Side-chain replacements in a nanobody against a Dyadobacter LSM domain-containing protein

The starting design was a nanobody (VHH) of 123 residues, modelled against a surface formed mainly by strands of an LSM domain-containing protein from Dyadobacter. The structures and the effect of every replacement were inferred by computation rather than measured.

Target sequence: MSKRLIRISSKDIFASLEKLLKIEINAVLNNGNTHFGKLESFTNESLLIRDPRNHTHLIPLPSLYEIVYDANSK

Starting design: EVQLLESGGGEVQPGGSLRLSCAASGFISSSYYYSWYRQAPGKQREWVSTIDSQGNALYAESVKGRFTISRDNAKNTLYLQMSSLRAEDTAVYYCARHKLSDYISLDEWAAVWGQGTLVTVKP

Predicted starting complex, target first:
């Protein structure tokens, strides 16, 4: 209805990161925790997101279960 | 246990360059991420740069293109090459070690810190 959520499974995450730069994402970790923020940068090993409180989070790619984002968000 | 010791700080004119060093007492290992942070007087400590286990670098937007993080595993030393320095770069610079884990909040206290080295960019 109001949101169009797209889920990117762990095996497809790295290939998707370039198109997700500067987009707000939910990084869902294998441990069940989720971290929300704007994708600022990445390497072949990790990604960097900035949350709404302007805090920076570094997440190793092997820790990711999936990425979820709203395709309708601006 | 590891101890980190920063050096290379000093006074510099705007537009100048400095190279900061961080000597580790233990072996620098690919099992850890290493970072530089800085703290200006009266400000909160701010993340500057991180080098990952494969040597890839990440930078805060405010320093991207001007600073370069690197490491020399044979010398157990982490570096921060700073160029095009500005007055807002004046701060005490700290190196830090993060254990490789499933999540790292770069704005929280790291497990191991150095004592800091002062960089002053003169007006």

Residues were numbered sequentially along each chain, not by an antibody scheme. The binder's CDR3 lay along a target strand, where its I104 and L106 made backbone-to-backbone hydrogen bonds with target L58 and T56. Around them, binder D102 met target S63, Y103 rested on target H35 and H57, and D107 lay against target H55. CDR2 faced target T43, N44 and E45, while binder Y33, W47 and L58 covered a patch that included target L48 and L58.

1. The S101→G replacement was predicted to be inconsequential. Serine at this CDR3 position only grazed target P60 and S63, and glycine did the same, suggesting that the hydroxyl contributed little. The starting design was retained.

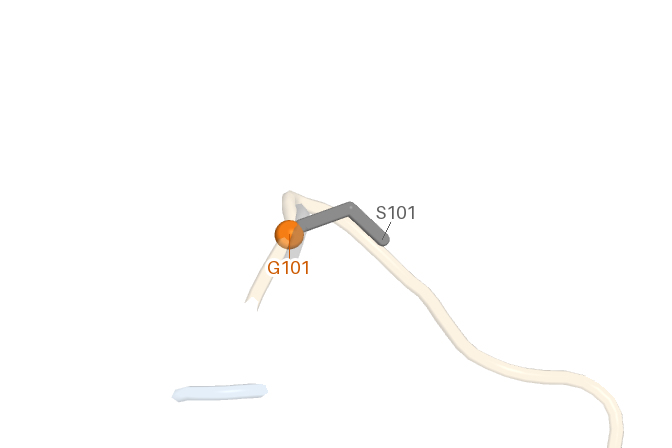
S101→G, with no target residue near enough to draw; close-ups show the old side chain in gray, the new one in orange and target residues in blue. These views use one predicted model apiece and draw its polar contacts as dashes; the description keeps to bonds found in a majority of the models.

2. For Y33→E, the model indicated greatly impaired binding. The CDR1 tyrosine had leaned on target E45 and L58, whereas the variant could not be placed reliably. Losing the ring and bringing a negative charge toward E45 may both have contributed.

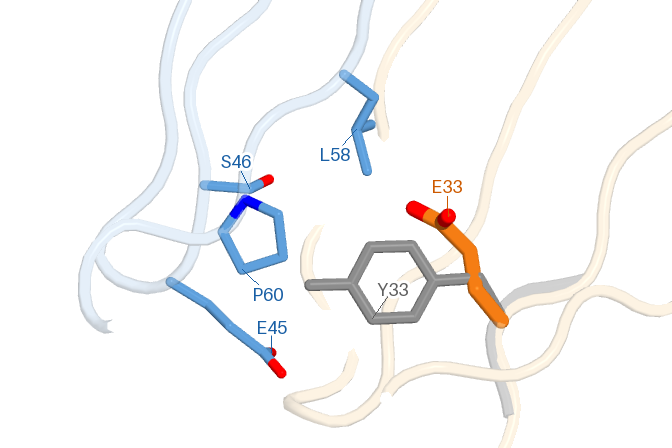
Y33→E, overlaid on the earlier pose, with target E45, S46, L58 and P60.

3. Following D107→I, the target was expected to be bound less well than by the best design so far. The CDR3 aspartate had touched target H55 and hydrogen-bonded to the backbone of target T56. The new pose was uncertain, but an isoleucine side chain cannot make that bond, which plausibly explained the decline.

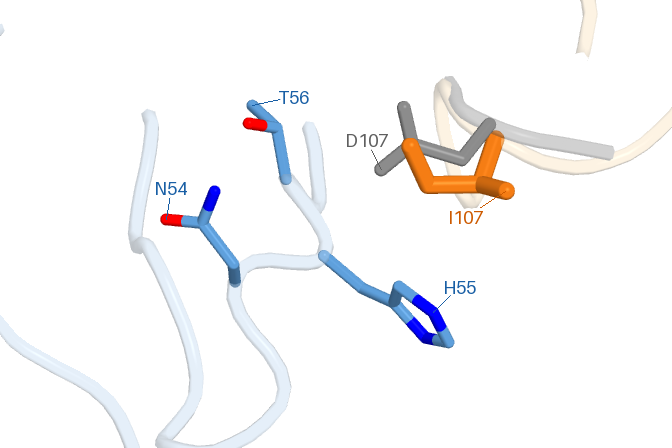
D107→I beside target N54, H55 and T56.

4. Once Y103→K was in the sequence, predicted affinity was much lower. The CDR3 tyrosine had lain against target H35 and H57 and hydrogen-bonded to the latter. No dependable pose emerged with lysine, whose flexible, charged chain was probably a poor substitute for a ring beside the histidines.

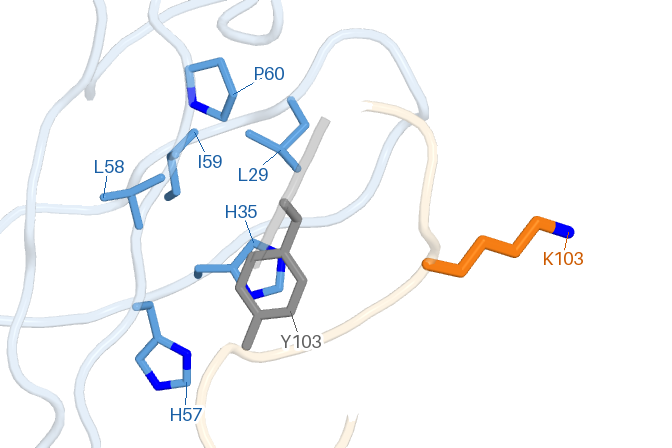
Y103→K, overlaid on the earlier pose, with target residues including H35, H57 and I59.

5. Evaluation of S101→R gave a binder modelled as far looser than the best design so far. Serine's marginal contact with target P60 and S63 did not account for this, and the variant's placement was unresolved. Since glycine had been tolerated, arginine's bulk or charge was the likelier cause.

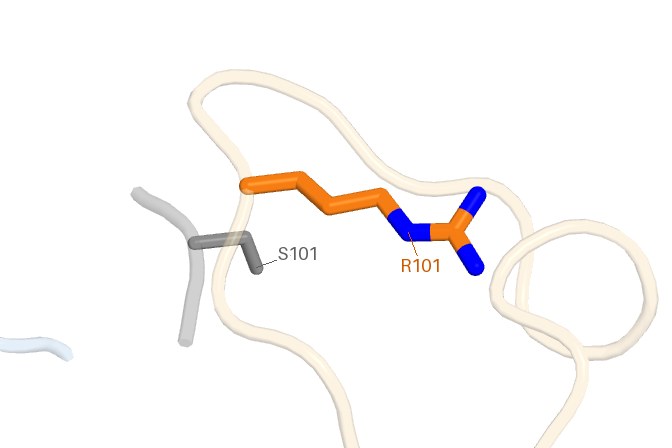
S101→R, overlaid on the earlier pose, with no target residue near enough to draw.

6. The D52→G variant seemed, in the prediction, to bind less strongly than the best design so far. The CDR2 aspartate had hydrogen-bonded to target T43 and pressed against target E45, despite their like charges. Glycine yielded no trustworthy pose, suggesting that these contacts outweighed any repulsion.

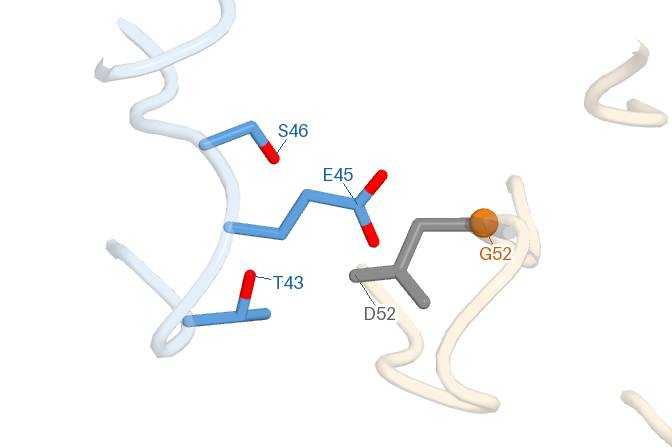
D52→G, overlaid on the earlier pose, with target T43, E45 and S46.

7. The computed verdict on Y103→F was strongly beneficial. Removing the hydroxyl cost the hydrogen bond to target H57, but the ring stayed against target H35 and H57 and now also reached target I59. Binder S105 gained a hydrogen bond to H57. The site apparently preferred a nonpolar ring, with the neighbouring serine supplying the polar contact. This variant became the best design so far.

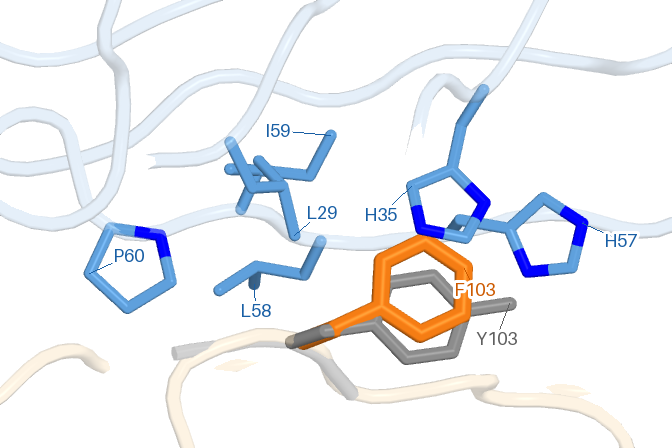
Y103→F among target L29, H35, H57, L58, I59 and P60.

8. Model output for D102→G indicated severely impaired binding. The CDR3 aspartate had contacted and hydrogen-bonded to target S63, a helical residue, whereas glycine merely brushed target L29, I59, P60 and S63. Besides giving up that bond, glycine may have loosened the loop next to binder F103.

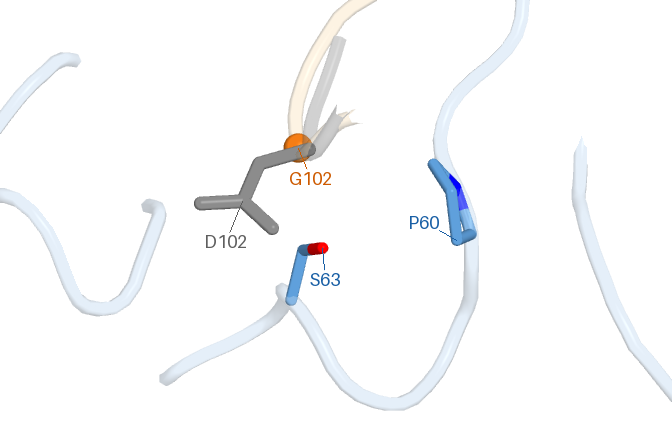
D102→G near target P60 and S63.

9. Following S105→Q, the target was predicted to be bound far less well. The CDR3 serine had hydrogen-bonded to target H57; glutamine still touched H57 but bonded to target H55 instead. The longer side chain probably overshot the partner that suited this position, so that one hydrogen bond did not compensate for the other.

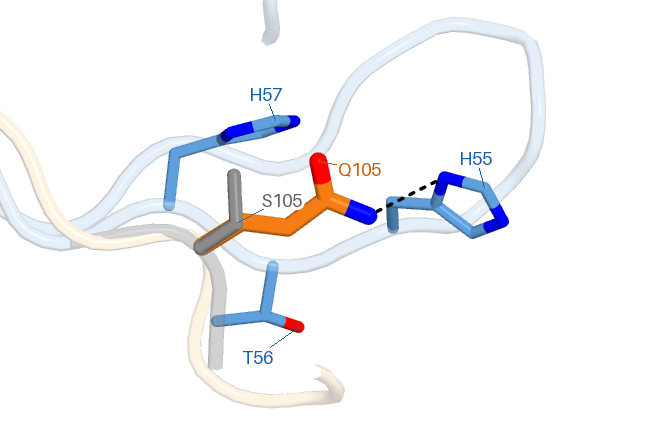
S105→Q alongside target H55, T56 and H57.

10. With N56→T in the sequence, computed affinity was lower. Threonine kept this CDR2 position against target T43 but lacked asparagine's hydrogen bond to target N44, and binder L58 lost contact with target S41 and F42. A side chain branched close to the backbone may have disturbed the seating of the loop.

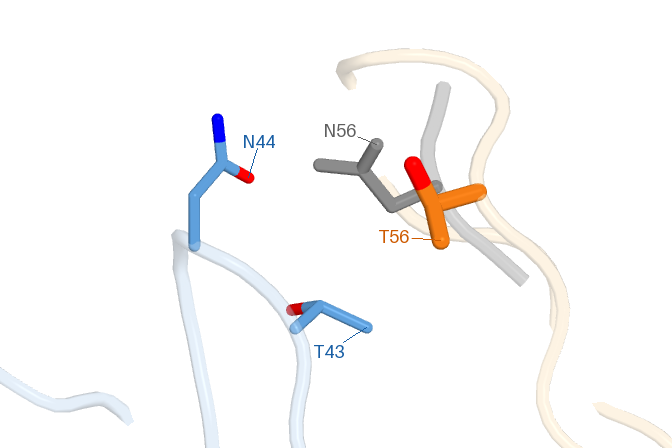
N56→T beside target T43 and N44.

11. When D52→G was evaluated again, now alongside F103, the modelled binder was far looser than the best design so far. The aspartate's hydrogen bond to target T43 and contact with target E45 were removed, and the pose was again unreliable. The improved CDR3 evidently did not make this side chain dispensable.

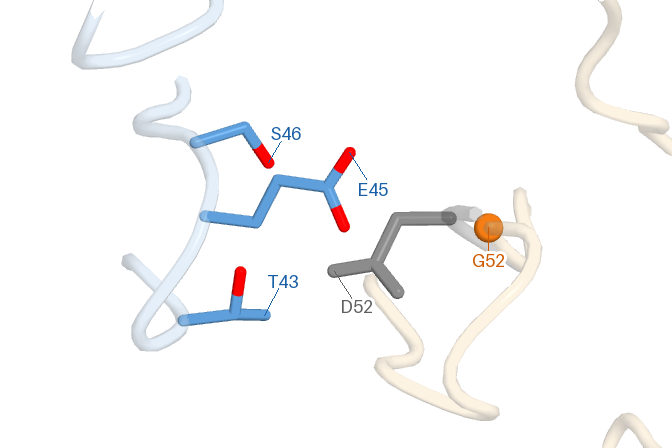
D52→G, superposed on the earlier pose, with target T43, E45 and S46.

12. The N56→G variant appeared in the model to bind more strongly than the best design so far. Glycine gave up the hydrogen bond to target N44 and scarcely reached target T43, but binder D52 gained a bond to target S46. Threonine had also lost the N44 bond, with the opposite outcome, so glycine's small size or backbone freedom probably let CDR2 settle better. The replacement was carried forward with F103.

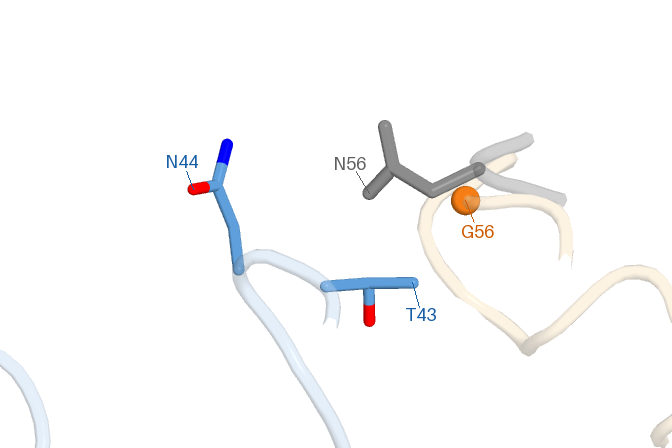
N56→G beside target T43 and N44.

13. The Y33→R replacement was predicted to be detrimental. Arginine kept the tyrosine's contact with target L58 and added a salt bridge to target E45 and a hydrogen bond to its backbone. Binder S53 and Q54 also gained backbone hydrogen bonds to E45. However, binder W47 left target T56, and binder D52 and D102 lost their bonds to target S46 and S63. The charge pair seemed to come at the expense of the wider fit.

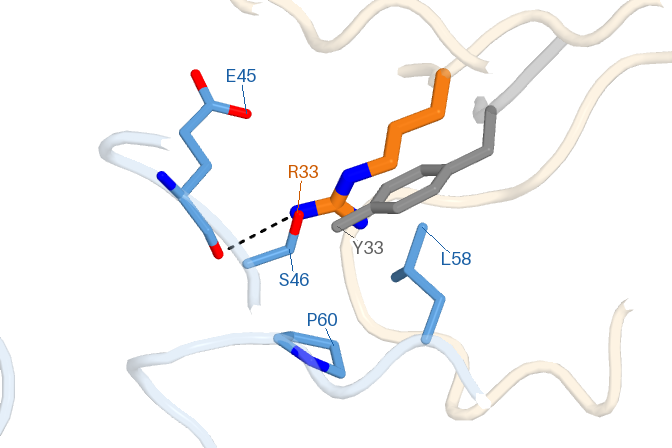
Y33→R with target E45, S46, L58 and P60.

14. For D52→Y, the model reported greatly impaired binding. By this step the aspartate was hydrogen-bonded to both target T43 and S46 while resting on target E45. The variant had no convincing placement; a large ring presumably could not reproduce the bonds of a compact carboxylate.

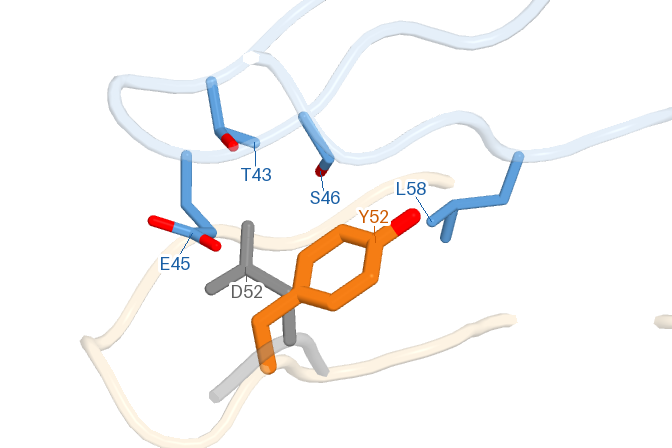
D52→Y, overlaid on the earlier pose, with target T43, E45, S46 and L58.

15. Following Q54→R, the target was expected to be bound better than by the best design so far. The CDR2 glutamine had simply lain against target E45, and arginine preserved that contact while adding a salt bridge. Unlike arginine at binder position 33, it apparently reached the acid without sacrificing other contacts. R54 was kept, joining G56 and F103.

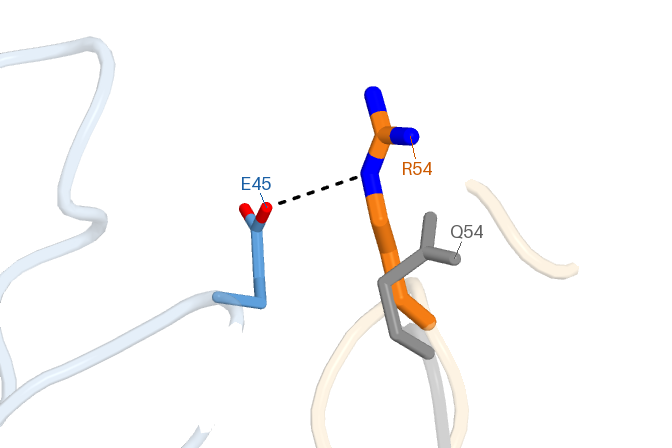
Q54→R next to target E45.

16. Once L100→I was introduced, predicted affinity was lower. Neither residue at this CDR3 position touched the target consistently. Elsewhere, binder E61 gained a salt bridge with target K22, and binder Y33 lost contact with target S46. These changes did not clearly explain the result, although an indirect effect on loop shape was possible.

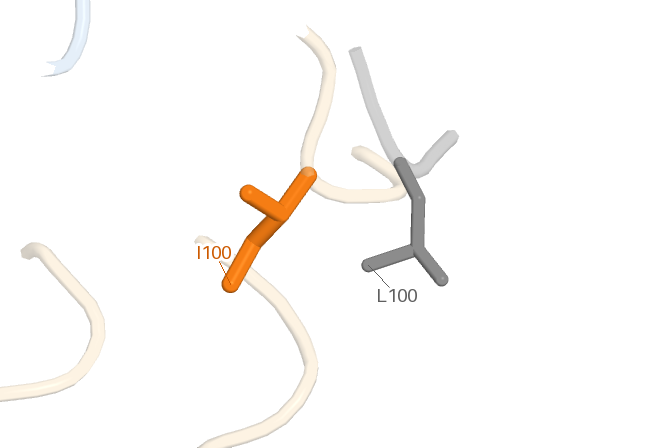
L100→I, with no target residue near enough to draw.

17. Evaluation of the reversion F103→Y produced a binder computed to be far looser. The ring remained on target H35 and H57 but no longer reached target I59. Binder S105 lost its bond to H57, binder Y33 left target S46, and binder D52 came close to the like charge of target E45. New backbone bonds from binder S53 and R54 to E45 did not compensate. Mirroring step 7, this suggested that the hydroxyl was unwelcome here.

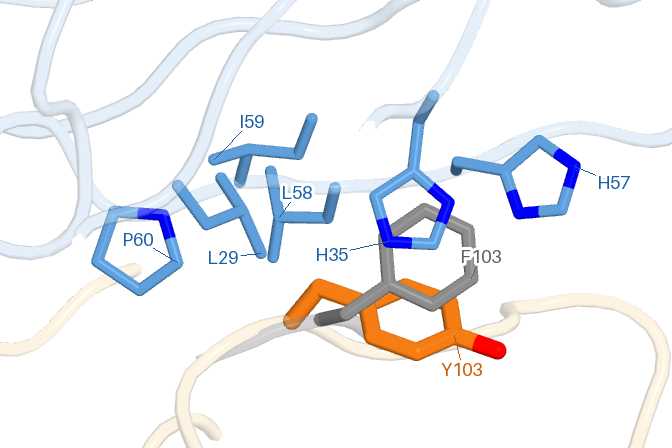
F103→Y with target residues including H35, H57 and I59.

18. The F103→D variant seemed, by prediction, to bind far less strongly. Aspartate touched and hydrogen-bonded to both target H35 and H57, but lacked phenylalanine's contact with target I59, and the bond from binder S105 to H57 disappeared. Polar bonds to the histidines appeared to be worth less than nonpolar coverage.

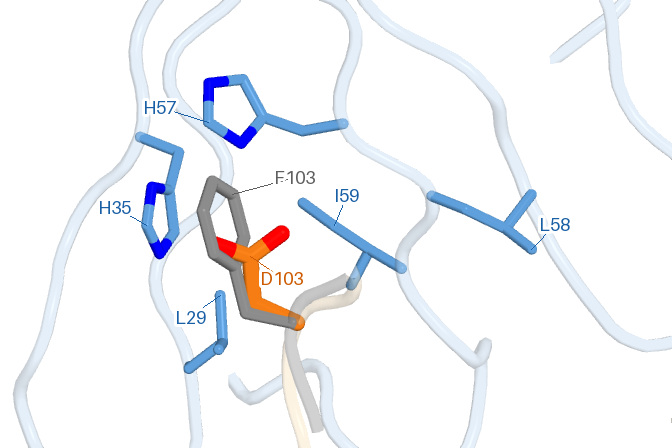
F103→D among target L29, H35, H57, L58 and I59.

19. The computed verdict on F103→I was detrimental, though less severely than for tyrosine or aspartate. Isoleucine retained the contacts with target H35, H57 and I59. Binder R54 gained a backbone bond to target E45, but binder D52 approached that same acid and binder Y33 lost target S46. A nonpolar side chain probably met part of the site's needs, while a flat ring fitted better. F103 was retained.

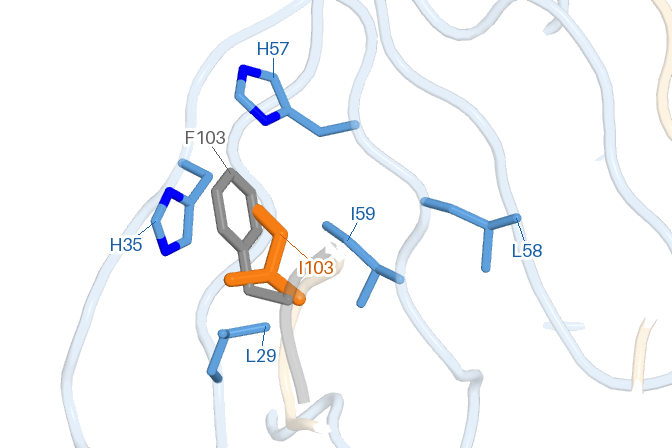
F103→I among target L29, H35, H57, L58 and I59.

The best design overall carried Q54→R/N56→G/Y103→F. It had a confidently modelled interface and was predicted to bind far better than the starting design.

Final design: EVQLLESGGGEVQPGGSLRLSCAASGFISSSYYYSWYRQAPGKQREWVSTIDSRGGALYAESVKGRFTISRDNAKNTLYLQMSSLRAEDTAVYYCARHKLSDFISLDEWAAVWGQGTLVTVKP

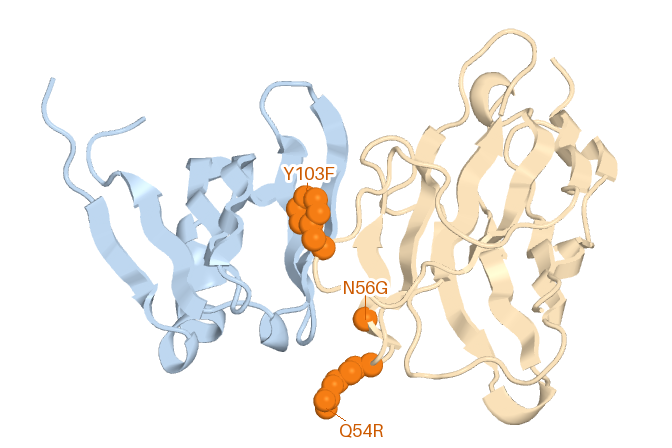
The final complex, with the target in pale blue, the binder in pale orange and the side chains that differ from the start as orange spheres.

The predictions favored a binder whose CDR3 paired with target T56 and L58 through the backbone of L106 and I104, with well-matched side chains around that pairing. Binder position 103 did best with a hydroxyl-free aromatic ring covering target H35, H57 and I59. Position 105 suited a short polar residue bonding to target H57. Aspartate was preferred at 107, where it bonded to the backbone of target T56, and at 102, where its partner was target S63 in earlier models and target N31 in the final one.

Around target T43 to S46, the predictions favored a binder with tyrosine at 33, a compact hydrogen-bonding aspartate at 52, arginine at 54 to pair with target E45, and glycine at 56. They disfavored either charge at binder positions 33 and 103, glycine at 52 or 102, a bulky residue at 52 or 101, a longer side chain at 105, and the β-branched replacements tried at 56, 100 and 107. An added hydrogen bond or salt bridge tended to help only where the surrounding fit was preserved.